Antibody variants against a RelE/ParE family toxin

The target is a bacterial type II toxin-antitoxin system RelE/ParE family toxin, with this sequence: MKKIRAVFYKTTGGIEPVREFLKEHSAPDKRIVGADIATVEFGWPIGMPTCKPLGEGLWEVRSNISDGRIVRIIFCIINGQMILLHGFIKKDRKTPKVDLDLAKHRKKELQ

We start from this antibody Fv, numbered sequentially along each chain: VH: EVTLKESGPALVKPTQTLTLTCTFSGFSLSDDDIGVGWIRQPPGKALEWLANIWWNDSKSYNPSLKNRLTISKDTSKNQVVLTMTNMDPVDTATYYCARTYEWVPDVWGQGTMVTVSS VL: DIQMTQSPSSLSASVGDRVTITCLASEDIDDIVAWYQQKPGKAPKLLIYAADTLQSGVPSRFSGSGSGTDYTLTISSLQPEDFATYYCQQYYTLPLTFGGGTKVEIK

Computed backbone of the complex, before any changes:
């Protein structure tokens, strides 16, 4: 049984940004990302290398996909659900401030 | 205000089982992404993490002590219970419970000193 | 297990001094480190998490820095209430591990 269930954040206009972000990727890459999300769903709470704690109730699940790229998805936990807030690809070690601030904004909307 | 308080025996004989209770207020283990952990500190020595339990009943144990530790919760009573079997004088320490947020013990109880001796 | 090595183990300082305490992790912990203050007979108090983020209510004279394996806690102008033992703690992977502590004493 899953320890938490992943759901997509939805904007007021009905857009699911992480779903749209994932559609930009190949089927093999999406399968890798999906498997890492499932690992979080079944094993939560999980630390590195799978999830990085970002503070303020935010976490980042990381997936190594094709061409040496790392997909990063920022999520929070609300009502027992893993809410997928924002997805991006960056090579920086730290989560960029712009991506973190966007995720913080979206989390605040849900609260 | 978030507070936690440890309770249990101050003296335990070698081989006995220690049961410690953490009673807390100002938060609930029904709150998302919240946990309670146990950490001990032998006199004059470094802190050692023991175990954590989370709102979703997930449990984590220090592997060096895994076979001796059991953690449980009673969300309705705002309590977490740690049981440690086969106590030995080297287990003499102050035992703390702490609220854990993103694996960081951010608010600690006052601690309870447990002495293990004949 | 990730070993956290603090230095120095103790130091003597005067009020107003700048104090620097270091913590070396046995492997890269990606800024996933916290710092605590503990006074005699008291529980530890969280000062800093995520290497450099100040916990709410903690005075701004405390700061954290570092990356990779090397992390630093700095007290910019030591106050009488800052004489305590300081611990780092990694939460990168289980088991959670703490440094051996740095005792800051009155000179």
């Amino acid at each position: 049984m899953k320890k938490i269930r992943a759901v997509f954040y939805k904007t007021t206009g009905g857009i699911e940004p992480v779903r749209e972000f994932l559609k930009e990727h190949s089927a093999p890459d999406k399968r890798i990302v999906g498997a890492d999300i499932a690992t979080v769903e079944f094993g939560w709470p999980i630390g590195m290398p799978t999830c990085k704690p970002l503070g303020e109730g935010l976490w980042e699940v990381r997936s190594n996909i094709s061409d040496g790229r790392i997909v990063r998805i920022i999520f929070c936990i609300i009502n027992g659900q893993m809410i997928l807030l924002h997805g991006f690809i960056k090579k920086d070690r730290k989560t960029p401030k712009v991506d973190l601030d966007l995720a913080k904004h979206r989390k605040k909307e849900l609260q | 205000e978030v507070t936690l308080k440890e309770s249990g025996p101050a003296l335990v004989k070698p081989t006995q089982t220690l049961t410690l209770t953490c009673t807390f207020s100002g938060f609930s283990l029904s709150d998302d992404d919240i946990g309670v952990g146990w950490i001990r500190q032998p006199p004059g020595k470094a802190l050692e993490w023991l175990a954590n339990i989370w709102w979703n009943d997930s449990k984590s144990y220090n592997p060096s002590l895994k076979n001796r530790l059991t953690i449980s919760k009673d969300t309705s009573k705002n309590q977490v219970v740690l049981t440690m079997t086969n106590m030995d004088p080297v287990d003499t320490a102050t035992y703390y419970c702490a609220r854990t947020y993103e694996w960081v013990p951010d608010v600690w109880g006052q601690g309870t000193m447990v002495t293990v001796s004949s | 297990d990730i070993q956290m090595t603090q230095s120095p183990s103790s130091l003597s300082a005067s009020v107003g001094d700048r104090v620097t305490i270091t913590c070396l992790a046995s492997e890269d912990i990606d800024d996933i480190v916290a710092w605590y203050q503990q006074k005699p007979g008291k529980a530890p108090k969280l000062l800093i998490y995520a290497a450099d983020t100040l916990q709410s209510g903690v005075p701004s004279r405390f700061s954290g820095s570092g990356s990779g394996t090397d992390y630093t806690l700095t007290i910019s102008s030591l106050q009488p209430e800052d004489f305590a033992t300081y611990y780092c703690q990694q939460y990168y992977t289980l088991p959670l591990t703490f440094g051996g502590g740095t005792k800051v004493e009155i000179k």

All the structures and effects on binding that follow are computer predictions, not laboratory measurements.

Our first design changes VH Asp32 to Lys, VH Asn56 to Leu and VL Asp31 to Asn. VH Asp32 rests against target Ile77 through Asn79 and hydrogen-bonds to the backbone of Asn79 and Gly80; the other two only graze the toxin. The design is far inferior to the start by the score. No reliable binding pose emerges, perhaps because lysine cannot accept hydrogen bonds as aspartate does.

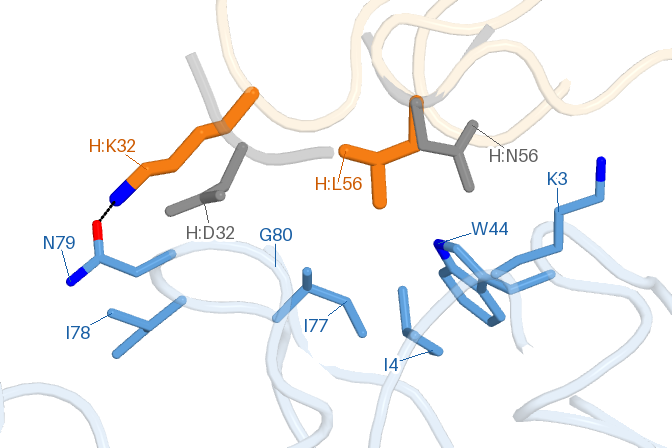
VH Asp32 to Lys and Asn56 to Leu near target Trp44 and Ile77 through Gly80, with old side chains gray, new ones orange and target residues blue. These views use one predicted model apiece and draw its polar contacts as dashes; the text follows the consensus of the predictions, so the two can differ.

Next come VH Asp32 to Tyr, VH Glu102 to Asp and VL Asp28 to Met. VH Glu102 hydrogen-bonds along the target backbone from Leu54 to Leu58, and VL Asp28 forms a salt bridge with target Arg93. By the score, this is far inferior. Its placement is uncertain, though the shorter aspartate may fall short of that backbone.

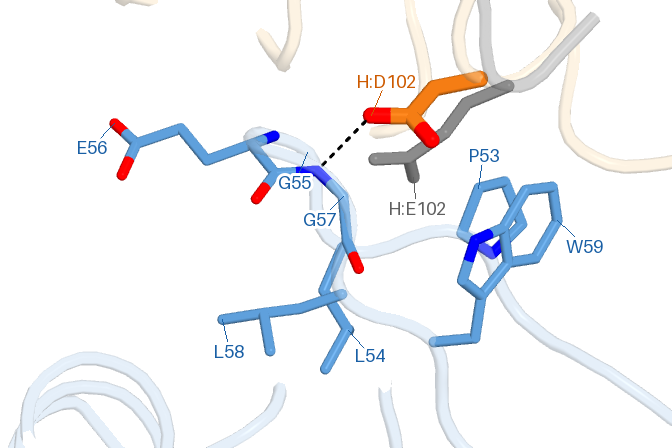
VH Glu102 to Asp beside target Pro53 through Trp59.

Now take VH Tyr101 to Glu with VL Tyr49 to Phe. The VH tyrosine lies against target Glu56 and bonds to the Gly57 backbone; the VL one, in the framework, brushes target Gly55. The pair is inferior by the score. There is no dependable pose, but an acid beside target Glu56 could be repelled.

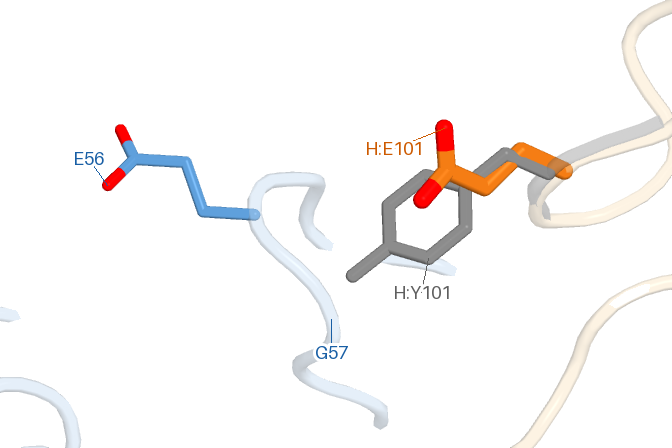
VH Tyr101 to Glu beside target Glu56 and Gly57.

Another design changes VH Asp33 to Glu and VL Asp52 to Ser. The former hydrogen-bonds to target Trp59, and the latter pairs with target Lys94. It comes out far inferior by the score, with no settled position on the toxin. A displaced hydrogen bond or a missing salt bridge could be responsible.

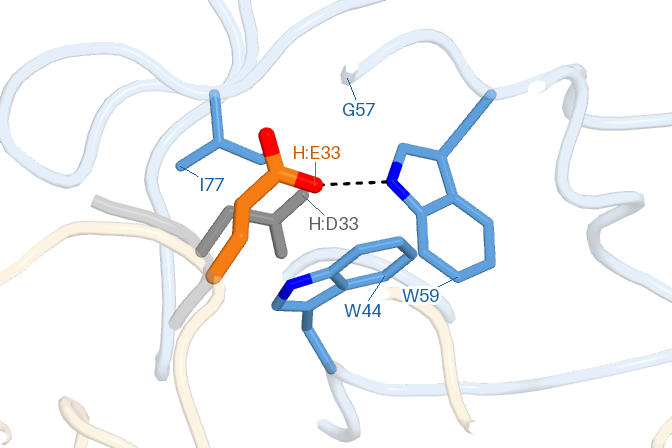
VH Asp33 to Glu near target Trp59 and Ile77.

Consider VH Trp54 to Tyr, VL Asp30 to Lys and VL Tyr92 to Asn. The aromatic residues touch target Pro45 and Met48 respectively, while the aspartate forms salt bridges with target Lys52, Arg62 and Arg93. This combination is far inferior by the score and cannot be placed reliably. A lysine facing that positive cluster is a likely cause.

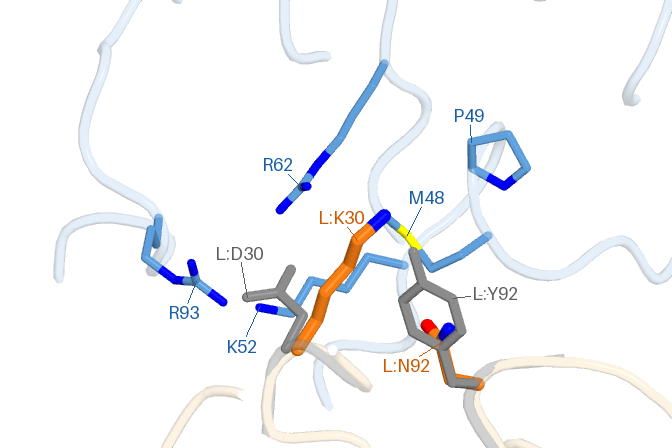
VL Asp30 to Lys and Tyr92 to Asn, laid onto the earlier pose, near target Met48, Lys52, Arg62 and Arg93.

We turn to VL Asp31 to Phe and VL Tyr91 to Thr. The aspartate just reaches target Lys94, and the tyrosine sits against target Pro53. By the score, the result is far inferior. The pose is unresolved, but aromatic rings pack well against proline, and threonine may leave a gap.

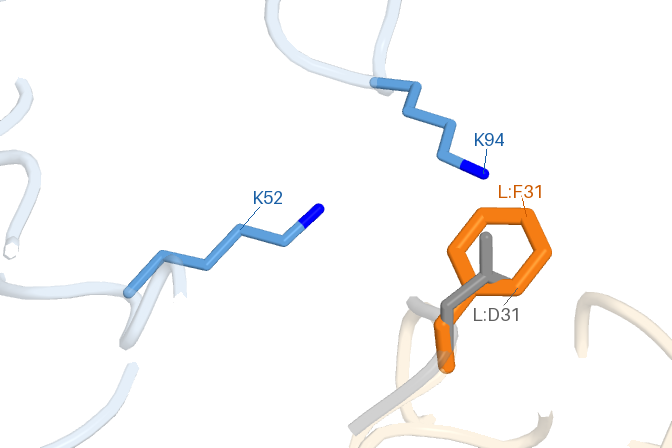
VL Asp31 to Phe near target Lys52 and Lys94.

Next are VH Asp32 to Glu and VH Glu102 to Gln. Both original acids bond to target backbone, at Asn79 and Gly80 and along Leu54 to Leu58 respectively. This design is superior by the score, and both mutations carry forward. VH Glu32 keeps the Asn79 bond, VH Gln102 holds target Gly55 through Leu58, and VH Tyr101 gains a bond to the target Glu56 backbone. A neutral amide may suit a pocket so near Glu56, although either mutation could explain the gain.

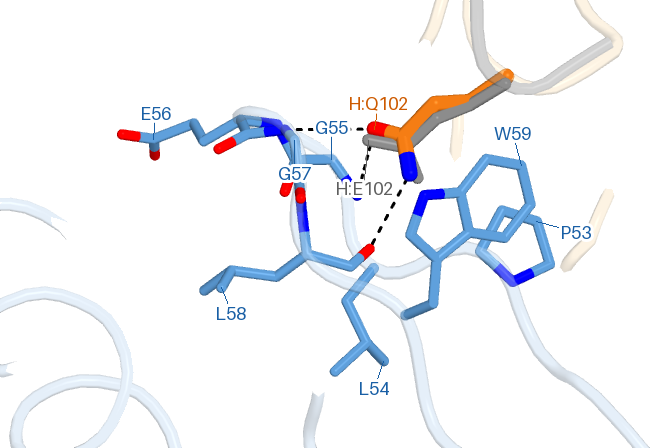
VH Glu102 to Gln beside target Pro53 through Trp59.

On that background come VH Ser58 to Gly and VL Tyr92 to Lys. The serine bonds to the target Trp44 backbone; the tyrosine holds target Met48 by packing and a backbone-to-backbone bond. By the score, this is about level with the best design so far. Both replacements make only glancing contact, but VH Trp103 and VL Leu94 now meet Met48, which may compensate.

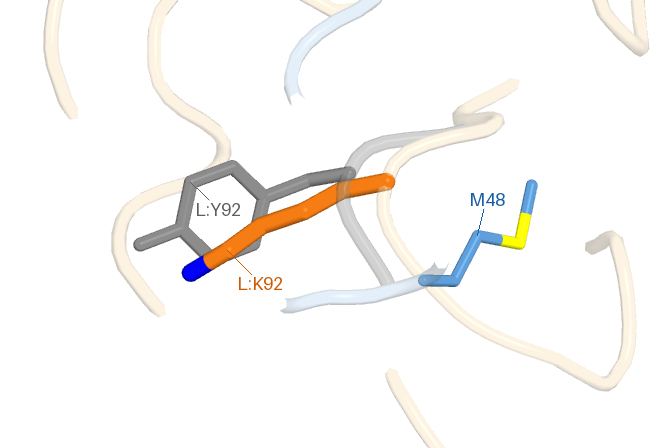
VL Tyr92 to Lys beside target Met48.

Now we have VH Tyr101 to Glu, VH Gln102 to Thr and VL Ile29 to Val. The VH pair bonds to the backbone around target Gly57, while the isoleucine has no lasting contact. The design is far inferior by the score. No trustworthy pose results; threonine may be too short for those bonds, and the acid may repel target Glu56.

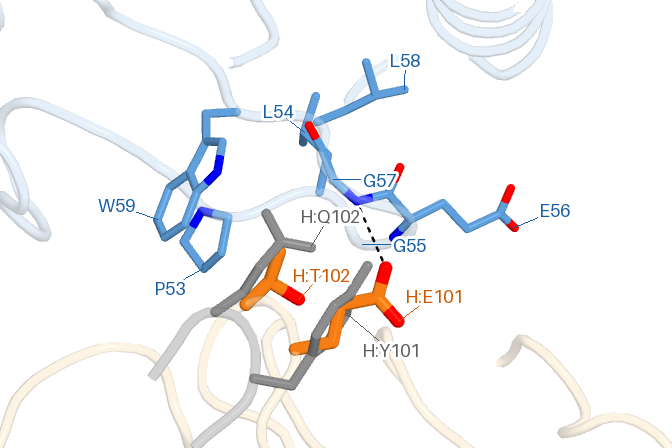
VH Tyr101 to Glu and Gln102 to Thr beside target Pro53 through Trp59.

Take VH Asp33 to Asn with VL Asp28 to Ile. The VH aspartate touches target Gly57 and bonds to Trp59; the VL one pairs with target Arg93. The score is essentially unchanged. Asparagine keeps the Trp59 bond, while isoleucine gives up the salt bridge, suggesting that neither charge is essential.

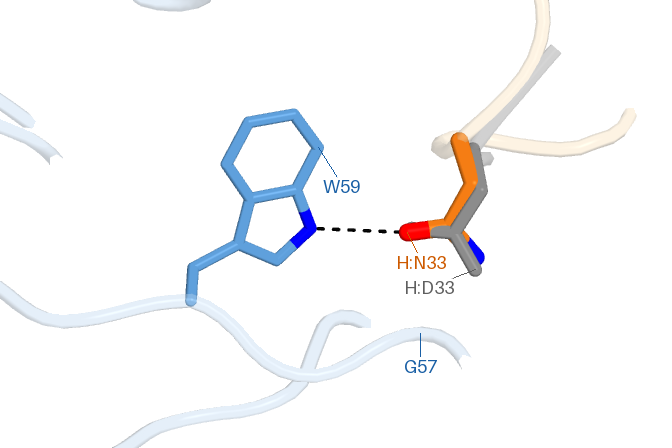
VH Asp33 to Asn near target Gly57 and Trp59.

The next design changes VH Trp54 to Met and VH Gln102 to Tyr, replacing a ring against target Pro45 and the amide that holds target Gly55 through Leu58. It is far inferior by the score, and its binding position is unclear. Tyrosine may be too bulky for that turn, and methionine may cover the proline poorly.

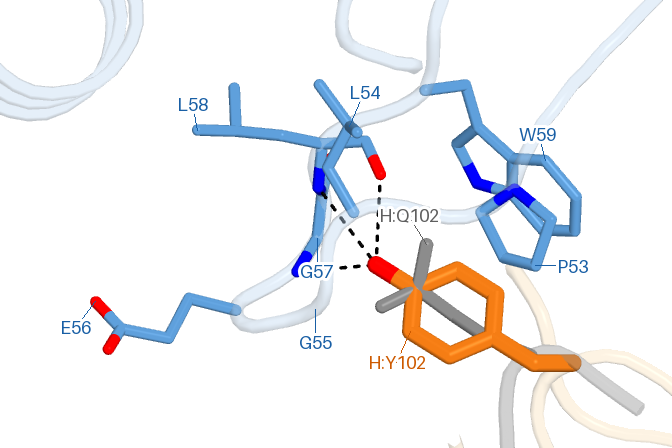
VH Gln102 to Tyr beside target Pro53 through Trp59.

Consider VH Asn56 to Trp with VL Tyr92 to Val. The asparagine skims target Lys3 and Trp44, and the tyrosine holds target Met48. By the score, this is far inferior. Valine preserves the Met48 contacts, while tryptophan presses against target Ile4, Trp44 and Ile77, and VH Trp55 loses Ile4. Crowding by the new ring is a plausible explanation.

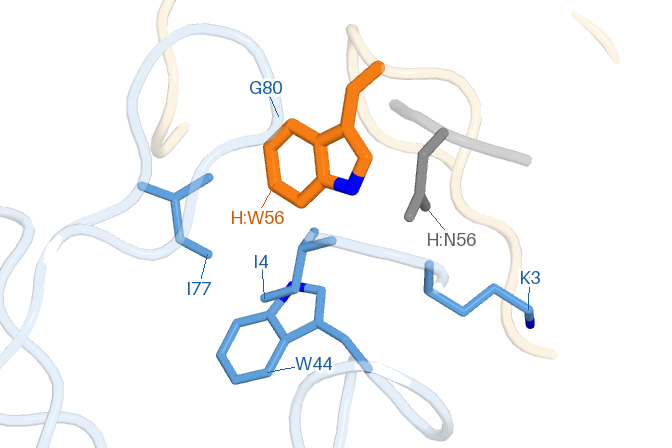
VH Asn56 to Trp near target Ile4, Trp44 and Ile77.

Then come VL Asp30 to Glu, facing target Lys52, Arg62 and Arg93, and VL Tyr92 to Asp, beside target Met48. The score stays about the same. Glutamate keeps the arginine salt bridges and the new aspartate takes over Lys52, perhaps offsetting the lost hold on Met48.

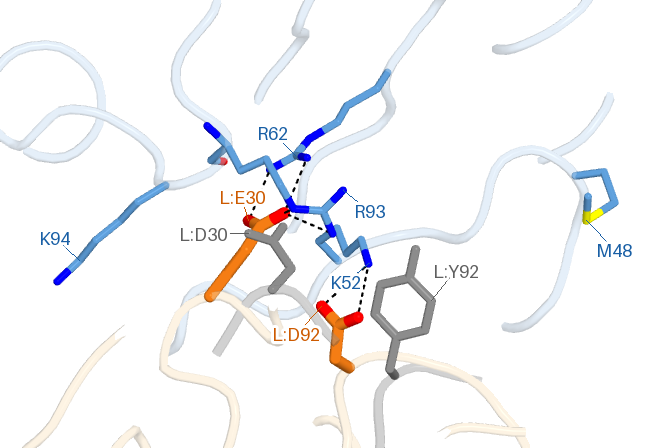
VL Asp30 to Glu and Tyr92 to Asp near target Met48, Lys52, Arg62 and Arg93.

Now pair VH Glu32 to Asp with VL Ile32 to Asp. The glutamate contacts target Ile77 and Asn79; the isoleucine nestles among target Met48, Lys52 and Pro53. This design is far inferior by the score. VH Asp32 regains its original contacts, and VL Asp32 pairs with Lys52, but the isoleucine's packing disappears, as does the backbone bond from VL Tyr92 to Met48. A charge probably suits this partly nonpolar spot poorly.

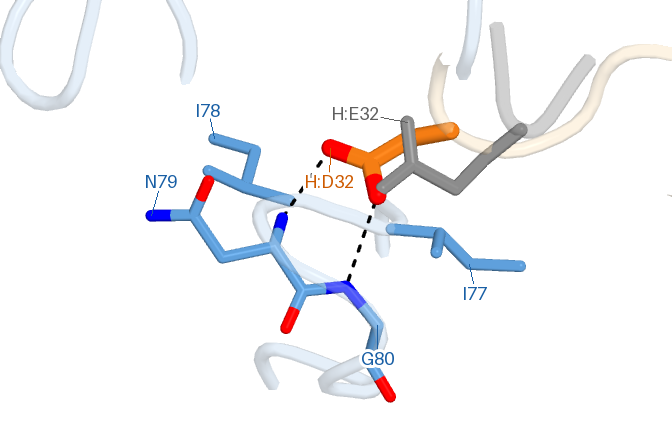
VH Glu32 to Asp beside target Ile77 through Gly80.

We move to VH Ser58 to Tyr and VH Trp103 to Val. The serine bonds to the target Trp44 backbone, and the tryptophan touches target Pro45 and Trp59. By the score, it is roughly a tie. Tyrosine now covers Pro45 and valine meets target Met48 and Trp59, so the packing seems to be redistributed.

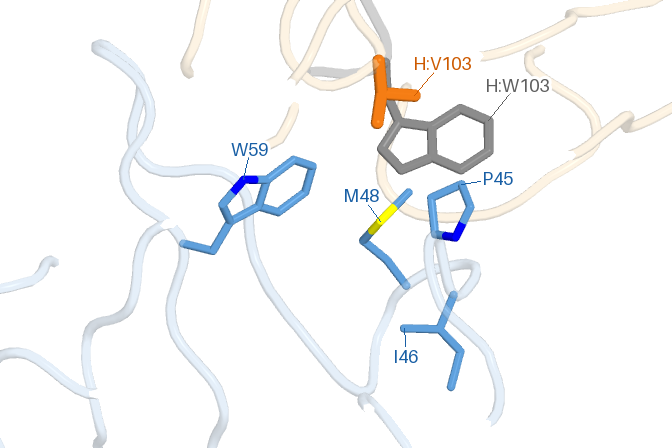
VH Trp103 to Val near target Pro45, Met48 and Trp59.

Next are VH Asp31 to Asn, VL Asp30 to Glu and VL Ile32 to Thr. The first position has no consistent contact, the second faces the positive cluster, and the third touches target Met48, Lys52 and Pro53. The design is superior by the score, so all three carry forward. Glutamate retains the salt bridges and adds packing against target Arg93, threonine touches only Lys52, and asparagine remains unengaged. The extra reach may help, but the contacts do not clearly explain the gain.

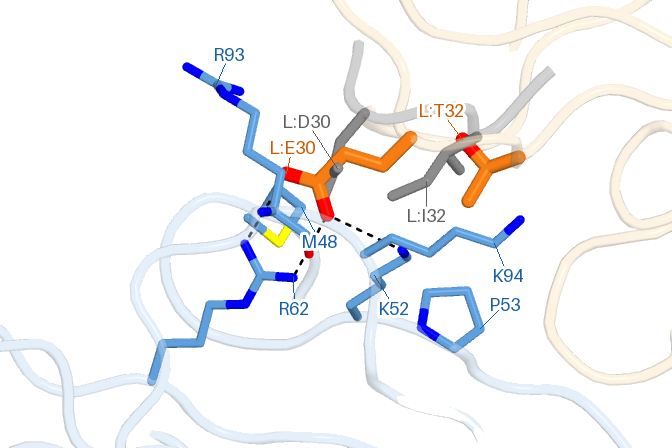
VL Asp30 to Glu and Ile32 to Thr near target Met48, Lys52, Arg62 and Arg93.

From there, take VH Glu32 to Gln, VH Ser58 to Phe and VL Tyr92 to Glu. The glutamate bonds to the target backbone at Asn79 and Gly80, the serine bonds to target Lys3 and Trp44, and the tyrosine touches target Met48. By the score, this is far inferior to the best design so far. Phenylalanine replaces VH Trp103 against target Pro45, and VL Glu92 pairs with target Arg62. The hydrogen bonds from both mutated VH positions vanish, which may outweigh those new contacts.

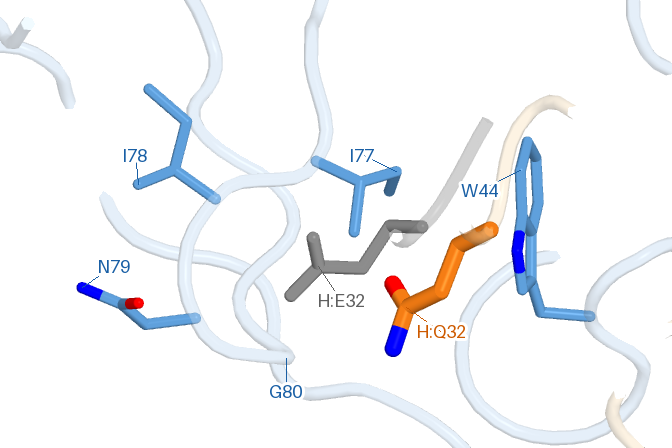
VH Glu32 to Gln beside target Ile77 through Gly80.

Now consider VL Glu30 to Asp with VL Leu94 to Gln. The glutamate engages the positive cluster, while the leucine makes no stable contact. This pair is superior by the score, and both are kept. Aspartate pairs with target Lys52 and Arg62 but loses the Arg93 salt bridge, and glutamine reaches the target Gly47 backbone. That added hydrogen bond may account for the gain, though it is not tested alone.

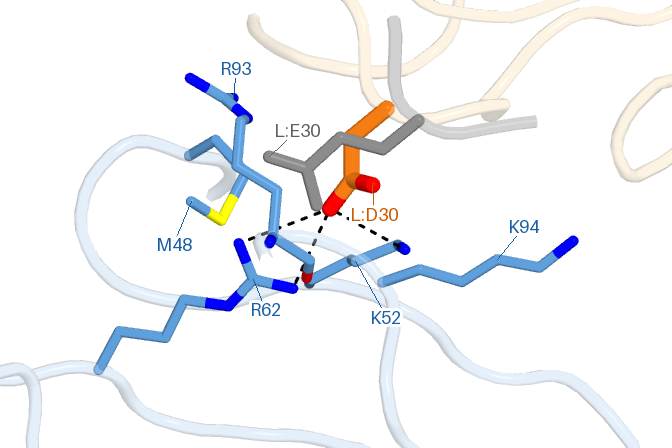
VL Glu30 to Asp near target Lys52, Arg62 and Arg93.

That is the best design overall, far superior to the start by the score, with a confidently predicted interface. It carries VH Asn31, Glu32 and Gln102, plus VL Thr32 and Gln94, with VL Asp30 restored: VH: EVTLKESGPALVKPTQTLTLTCTFSGFSLSNEDIGVGWIRQPPGKALEWLANIWWNDSKSYNPSLKNRLTISKDTSKNQVVLTMTNMDPVDTATYYCARTYQWVPDVWGQGTMVTVSS VL: DIQMTQSPSSLSASVGDRVTITCLASEDIDDTVAWYQQKPGKAPKLLIYAADTLQSGVPSRFSGSGSGTDYTLTISSLQPEDFATYYCQQYYTQPLTFGGGTKVEIK

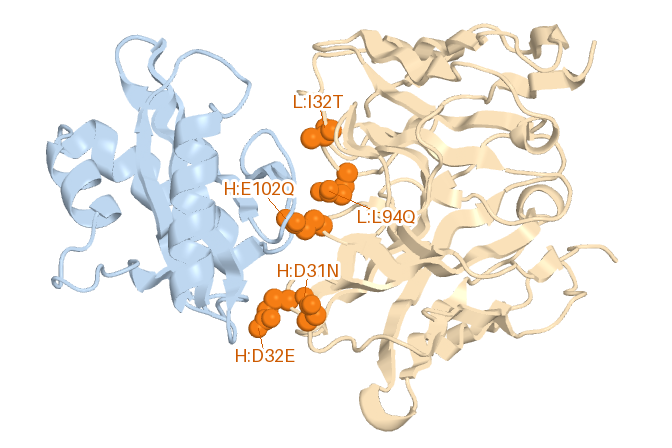
The whole final complex, with the target pale blue, the binder pale orange and side chains that differ from the start as orange spheres.

So what does this toxin want? Mutations always come in groups here, so each preference is an inference. The predictions favor hydrogen bonds to target backbone: glutamine at VH 102, with VH Tyr101 alongside, for the turn around target Gly57; an acid at VH 32 for target Asn79; and glutamine at VL 94 for target Gly47. They favor either acid at VL 30 for the positive cluster, and aspartate or asparagine at VH 33 for target Trp59. VH Trp54 and VL Tyr91 supply rings against target Pro45 and Pro53, while VL 32 does best compact and uncharged.

VH 58, VH 103, VL 28 and VL 92 tolerate some change, especially when other residues compensate. The predictions argue against lysine at VL 30, losing the acid at VH 32, acids at VH 101 or VL 32, bulk at VH 56, and a shorter or much larger side chain at VH 102.